# Nanobody variants against a DUF465 domain-containing protein

The target is a DUF465 domain-containing protein from Alphaproteobacteria, possibly a single domain of it: MSKDETALVQELLVKNSEFRTLHEEHQSLKQQIGETGRTMDQFTVERLKKRKLQLKDQMAIILAASSKG

The starting nanobody (VHH) is: DVQLVESGGGLVQAGGSLRVSCAASGRTSSLFVMGWFRQAPGKEREFVAAIILAIGQAYYADSVKGRFTISRDSAKNTVYLQMNSLKPEDTAVYYCAAVKKLINFGNPRPSDFAYWGQGTQVTVSS

Modelled complex:
């Protein structure tokens, strides 16, 4: 399961520009949320987390549509 | 790797309005915060406004709250500063700034930003 998902993710990162853009934004948000706790208010952090979740959901839709079974 | 170009500066009478723009080009997909600073002759560059590009959250210096609005386009590579109710003390060179990380929005400093434009002059006459 996780191994098969990892391979499909790597394929999508190469072949699908929409997926690659979503992944890059998601990784950037993950890093910035992790690094910024002392410098941001809780409301802004929650909005960033919500955006991060939206990107993960969008990527999951593409991943499911691309699964060959 | 990122270039910023301001436009829209000019001369305006007190009480008037002006909109300045900043277009980012190059490797802009990693920009996280864009904003504006201004510098009057003989003074230090001071914070005006900033925006988190991913979510559109804006922050303002106390001296401009209620009068200035920062916004971004849908492509998130251009920001605008709408300046209303302008006063002679708003006269300055306005600099666009950008950075690839979040900053401390409680006290934004020029050193928090990595990329700068050349500035656009805004002059407010009485």
């Amino acid at each position: 399961m996780s191994k098969d998902e990892t391979a499909l993710v790597q394929e999508l990162l190469v072949k699908n520009s929409e997926f690659r853009t979503l992944h890059e934004e998601h990784q950037s948000l993950k890093q910035q949320i992790g690094e910024t706790g002392r410098t941001m208010d809780q409301f802004t952090v929650e909005r960033l987390k919500k955006r991060k979740l939206q990107l993960k959901d969008q990527m999951a839709i593409i991943l499911a549509a691309s699964s060959k079974g | 790797d990122v270039q910023l170009v301001e436009s829209g500066g000019g001369l305006v009478q007190a009480g008037g309005s002006l909109r300045v723009s900043c277009a980012a080009s190059g490797r802009t997909s990693s920009l996280f915060v864009m904003g504006w600073f201004r510098q009057a002759p003989g003074k230090e560059r001071e914070f005006v406004a900033a925006i988190i590009l991913a979510i559109g959250q804006a922050y303002y210096a106390d001296s401009v709250k209620g009068r200035f609005t920062i916004s971004r386009d849908s492509a998130k590579n251009t920001v605008y500063l709408q300046m209303n109710s302008l006063k002679p003390e708003d006269t300055a060179v306005y600099y666009c700034a950008a950075v690839k990380k979040l900053i401390n929005f409680g006290n934004p400093r020029p050193s928090d930003f990595a990329y700068w434009g050349q500035g656009t002059q805004v002059t407010v006459s009485s």

The site comprises a helical stretch of the target from E24 to T36, loop residues T39 and M40, and a helical stretch from T44 to R51. Initially, binder F32 in CDR1 rests on target S28, L29 and Q32. In CDR2, I55 lies against target R47 and L48 and hydrogen-bonds to R47 through backbone, while Q57 and Y59 hydrogen-bond to target R47 and T44, respectively. In CDR3, L102 makes a backbone hydrogen bond to target Q32 and covers Q32, T36 and M40. Framework K76 sits near the like-charged target R51.

All structures and statements about binding are computational predictions, untested by experiment. Nanobody numbering is sequential along the chain. Each candidate is made from, and compared with, the best design so far, called the incumbent.

## 1. I52T/Y59R

With I52T/Y59R, the nanobody is predicted to bind far more weakly than the starting design. In CDR2, I52 only grazes target T44 and L48, and Y59 hydrogen-bonds to T44. The candidate cannot be placed reliably on the target. Losing the tyrosine's bond or bringing a positive charge toward the R47 helix could be responsible, as could the more polar threonine. Neither change is kept.

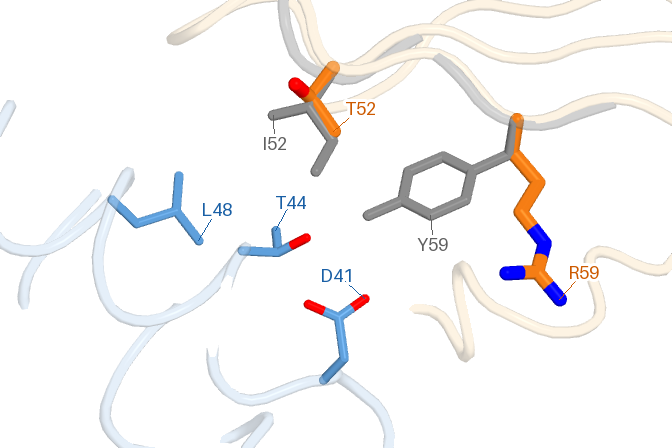
Y59R and I52T laid onto the earlier pose near target D41, T44 and L48, with old side chains gray, new ones orange and target residues blue. In every panel, a dashed line is a polar contact in that particular model; only those that persist from model to model count as bonds in the text.

## 2. F32R/Q57Y

F32R/Q57Y is far inferior by the score. The changes replace the ring that rests on target S28, L29 and Q32 with a charged chain, and the glutamine bonded to R47 with a bulky aromatic. No dependable binding mode emerges. Arginine seems ill suited to the partly nonpolar surface under F32, although its effect cannot be separated from the tyrosine's.

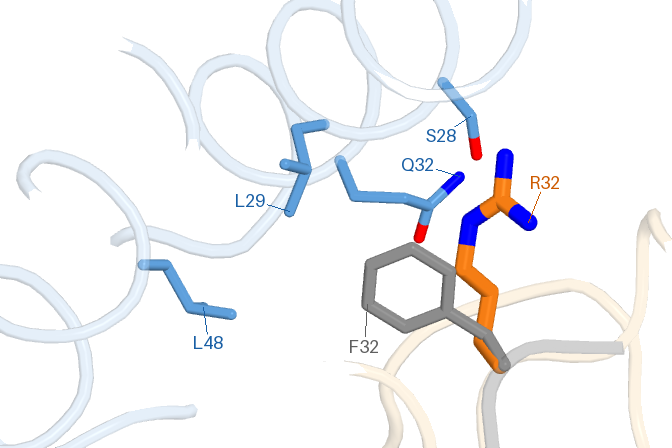
F32R laid onto the earlier pose, with target S28, L29, Q32 and L48.

## 3. K101S/N104D

K101S/N104D leaves predicted binding essentially unchanged. Binder position 101 merely brushes target Q32 as either lysine or serine, and 104 has no lasting contact as either asparagine or aspartate. These CDR3 side chains appear peripheral enough to tolerate a shift in charge. The starting design remains the incumbent.

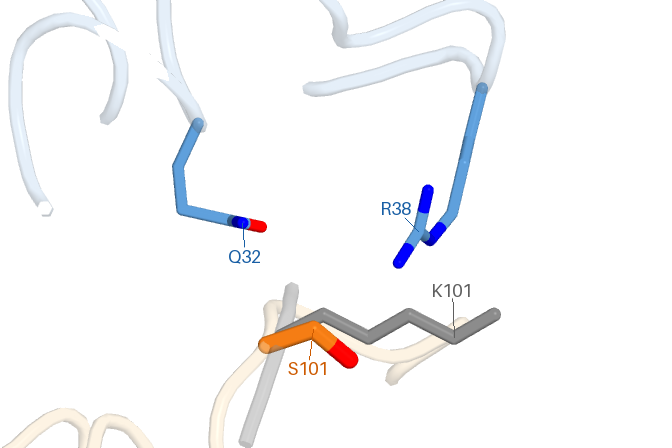
K101S, with target Q32 and R38.

## 4. Q57E

Q57E is about level with the incumbent by the score. Glutamine hydrogen-bonds to target R47, whereas glutamate forms a salt bridge with it and also lies against T44 and hydrogen-bonds to it. The charges are complementary, but the added contacts bring no evident benefit in this background, and the change is not retained.

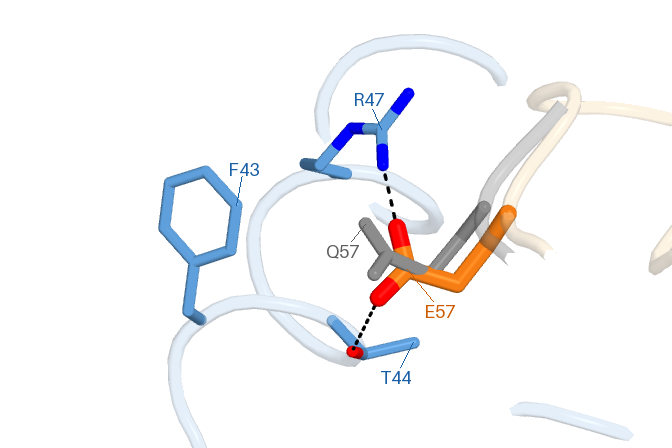
Q57E, with target F43, T44 and R47.

## 5. Y59N

The Y59N candidate is predicted to bind more weakly. Tyrosine hydrogen-bonds to target T44, and with asparagine the placement of the nanobody becomes uncertain. Asparagine can form hydrogen bonds too, so the loss suggests that the reach or ring of tyrosine matters, which would also fit candidate 1. Y59 stays.

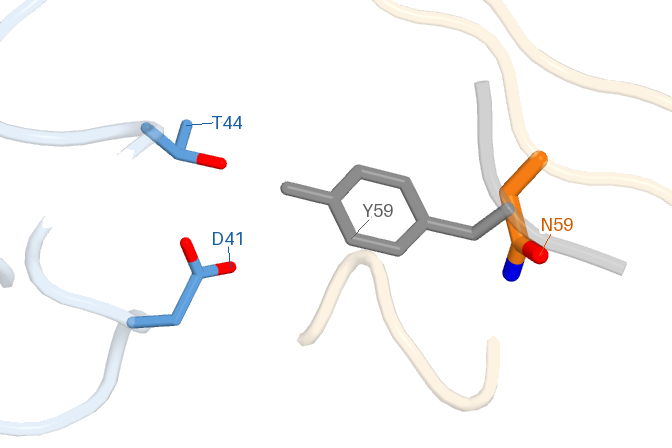
Y59N, with target D41 and T44.

## 6. Q57V/L102P

Q57V/L102P is predicted to bind far more tightly and becomes the incumbent. V57 gives up the hydrogen bond to target R47 and scarcely reaches that residue. P102 sits against target E35 and T36, without the leucine's backbone bond to Q32 or its packing on Q32 and M40.

The neighbors rearrange as well. Binder S30 and K100 each gain a backbone hydrogen bond to target Q32, and binder F32 leaves S28 and L29 and picks up M40. Proline has no backbone NH and restricts loop geometry, so it may steer Q32 toward these new partners. This candidate alone cannot apportion the gain between its two changes.

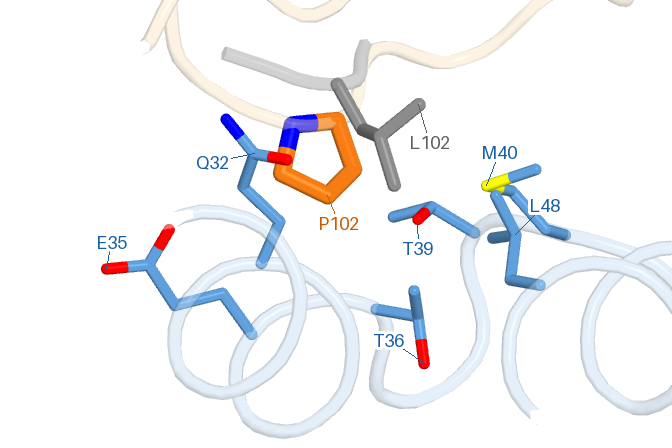
L102P, with target Q32, E35, T36, T39, M40 and L48.

## 7. V57E

V57E is superior by the score and is carried forward. Where valine hardly meets target R47, glutamate forms a salt bridge with it, along with packing and a hydrogen bond at T44. A longer, acidic side chain plausibly serves both neighbors on this helix. The same contacts gave no advantage over glutamine in candidate 4, so their value may depend on the residue replaced or on the rest of the interface.

The new incumbent differs from candidate 4 only by L102P, which identifies proline as a major source of the improvement.

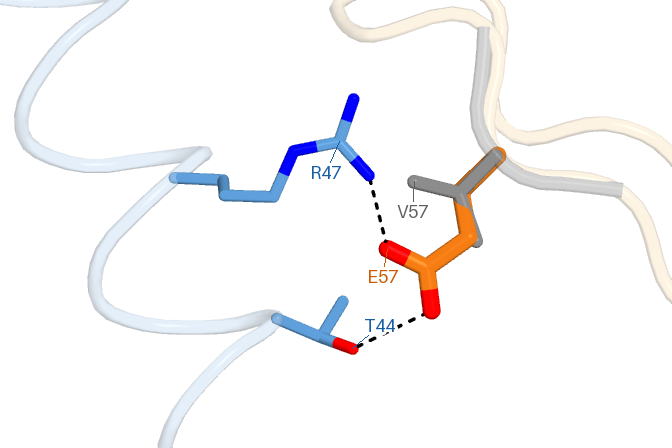
V57E, with target T44 and R47.

## 8. S29R/E57V

Predicted binding weakens with S29R/E57V. In CDR1, the hydrogen bond from S29 to target E24 gives way to an arginine salt bridge with E24 and packing against T21. Meanwhile, V57 retains only glancing contact with T44 and R47. Reversing the previous gain could account for the decline, and the new salt bridge does not make up for it. Arginine's own effect is unresolved, and S29 and E57 remain.

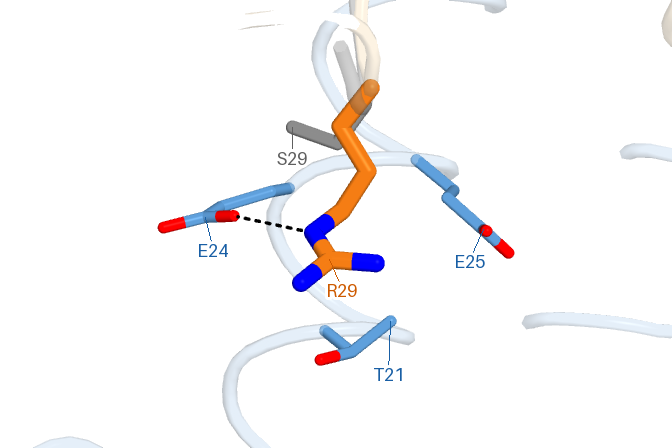
S29R, with target T21, E24 and E25.

## 9. F32Y

F32Y is predicted to bind much more weakly than the incumbent. Binder F32 now nestles among target Q32, M40 and L48, and adding a single hydroxyl leaves the complex without a well-defined arrangement. The likely explanation is that this snug, largely hydrophobic spot offers the hydroxyl too little room or no polar partner. Phenylalanine is kept.

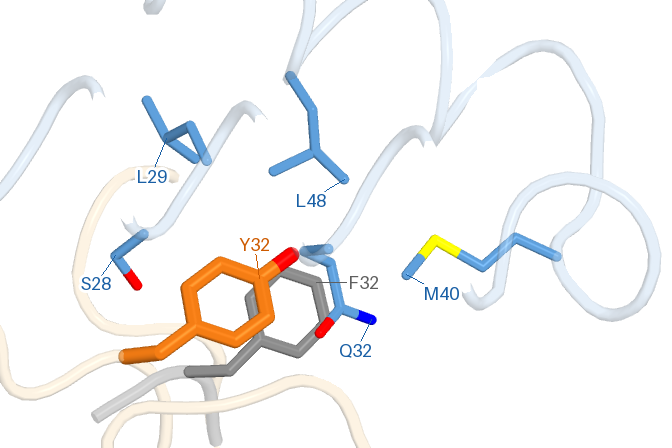
F32Y, with target S28, L29, Q32, M40 and L48.

## 10. F32Y/P102T

By the score, F32Y/P102T is far inferior. It alters both the ring against target Q32, M40 and L48 and the proline against E35 and T36, and no reliable complex is modelled. Because F32Y alone causes a large loss, the result shows only that threonine fails to rescue it.

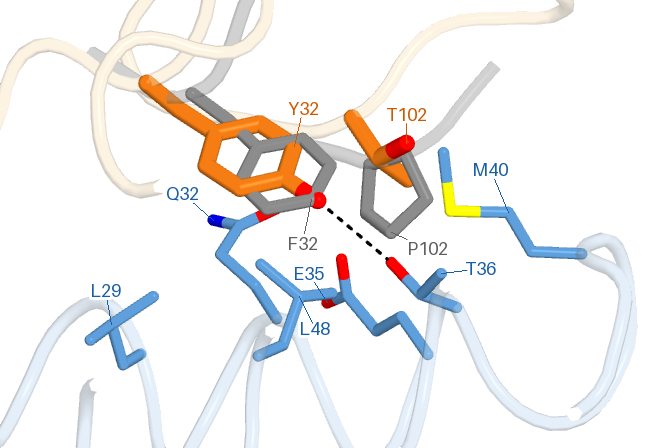
F32Y and P102T, with target L29, Q32, E35, T36, M40 and L48.

## 11. K100R

K100R makes no appreciable difference to predicted binding. Both residues form a backbone hydrogen bond to target Q32. A main-chain contact would be expected to survive the exchange of one long, basic side chain for another. The incumbent keeps K100.

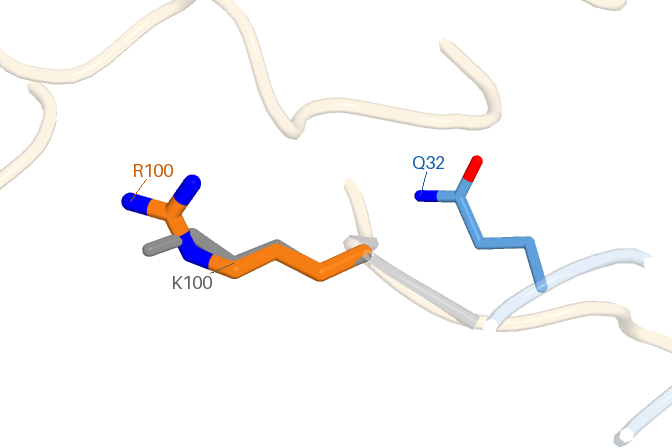
K100R, with target Q32.

## 12. P102I

With P102I, predicted binding is far weaker. Isoleucine trades proline's contact with target E35 for M40, keeps T36, and restores the backbone hydrogen bond from position 102 to Q32. Binder S30 and K100 lose their bonds to Q32, and binder F32 shifts from M40 back to L29. This resembles the starting interface, suggesting that extra hydrophobic bulk cannot replace the arrangement that proline supports.

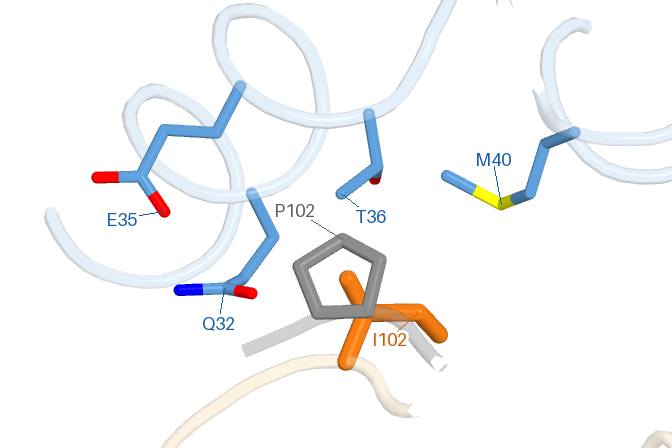
P102I, with target Q32, E35, T36 and M40.

## 13. P102N

P102N is also far inferior by the score. Asparagine makes the backbone bond to target Q32 but loses the packing on E35 and T36. Binder S30 redirects its backbone bond from Q32 to target S28, K100 releases Q32, and F32 gains contact with L29. Since a polar residue disrupts the same bonds as a nonpolar one, the backbone is the more likely cause.

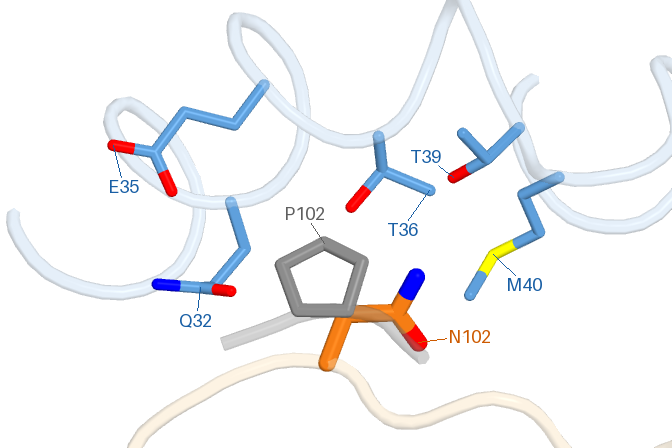
P102N, with target Q32, E35, T36, T39 and M40.

## 14. I52L/F105S

The I52L/F105S candidate is predicted to bind far more weakly. In the incumbent, I52 lies at the edge of target T44 and L48, while F105 in CDR3 presses on M40. The candidate settles into no trustworthy position. Removing an aromatic partner from the methionine is a plausible cause, but altered branching at 52 may also matter. Both changes are discarded.

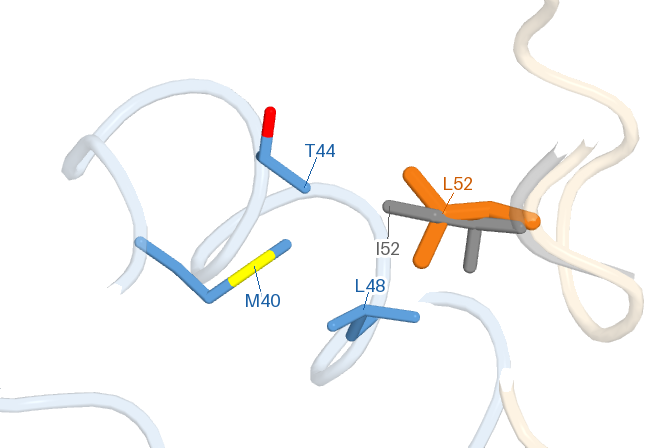
I52L, with target M40, T44 and L48.

## 15. P102S

P102S produces a large drop in predicted binding. Serine keeps contact with target T36, loses E35 and makes a backbone bond to Q32. Once more, binder S30 and K100 lose their bonds to Q32, and binder F32 leaves M40. Small size is evidently insufficient. Leucine, isoleucine, asparagine and serine all engage Q32 directly from this position, apparently at the expense of the more favorable network.

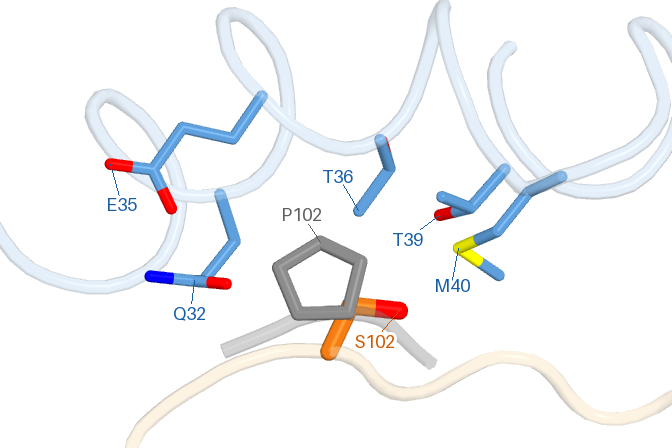
P102S, with target Q32, E35, T36, T39 and M40.

## 16. E57P/P102L

E57P/P102L falls far below the incumbent by the score. It removes the glutamate that engages target T44 and R47, along with the proline against E35 and T36, and its docking is uncertain. Both losses agree with earlier results, and proline may also distort CDR2, but the individual contributions are unknown.

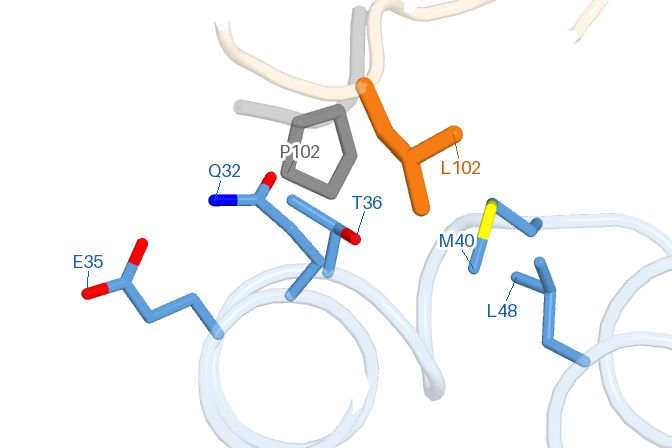
P102L, with target Q32, E35, T36, M40 and L48.

## 17. K101N/P102I

K101N/P102I is predicted to bind far more weakly. Binder K101 only skims target E35, whereas P102 lies against E35 and T36, and the candidate yields no credible geometry for the complex. P102I alone suffices for a large loss, so little can be inferred about asparagine. The incumbent stands.

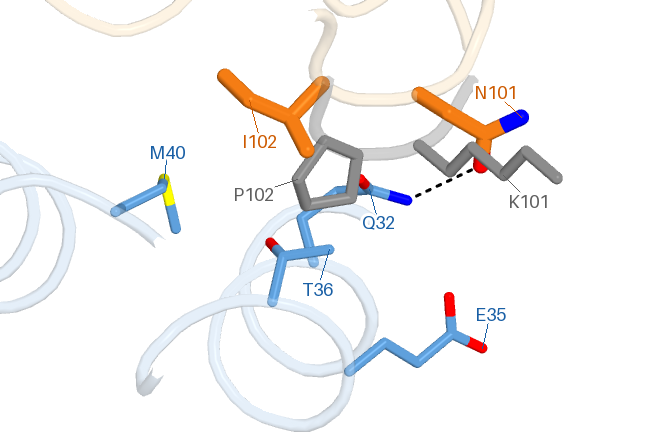
P102I and K101N, with target Q32, E35, T36 and M40.

## Final design and target preferences

The best design is candidate 7, which carries Q57E/L102P relative to the start: DVQLVESGGGLVQAGGSLRVSCAASGRTSSLFVMGWFRQAPGKEREFVAAIILAIGEAYYADSVKGRFTISRDSAKNTVYLQMNSLKPEDTAVYYCAAVKKPINFGNPRPSDFAYWGQGTQVTVSS

It is predicted to bind far more tightly than the starting nanobody, with moderate confidence in the modelled interface.

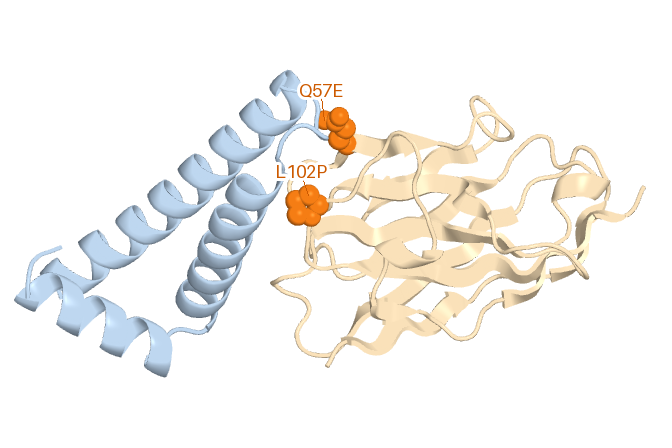
The final complex, with the target pale blue, the binder pale orange and side chains that differ from the start as orange spheres.

The predictions favor proline at binder 102, lying against target E35 and T36 while binder S30 and K100 make backbone hydrogen bonds to target Q32. They also favor phenylalanine at binder 32 among target Q32, M40 and L48. Binder F105 on M40 and I55 on R47 and L48 extend this nonpolar contact, although neither is tested alone. Beside target T44 and R47, glutamate is preferred to valine at binder 57, and tyrosine to asparagine at 59.

The periphery appears more tolerant: K100R and K101S/N104D are about neutral in the backgrounds tried. The hydrogen bond from binder S29 to target E24 has no separate test, and the like-charge pairing of binder K76 with target R51 remains unexplored. The predictions argue most strongly against adding a hydroxyl to binder F32 or replacing P102, even with a residue that makes its own hydrogen bond to the target.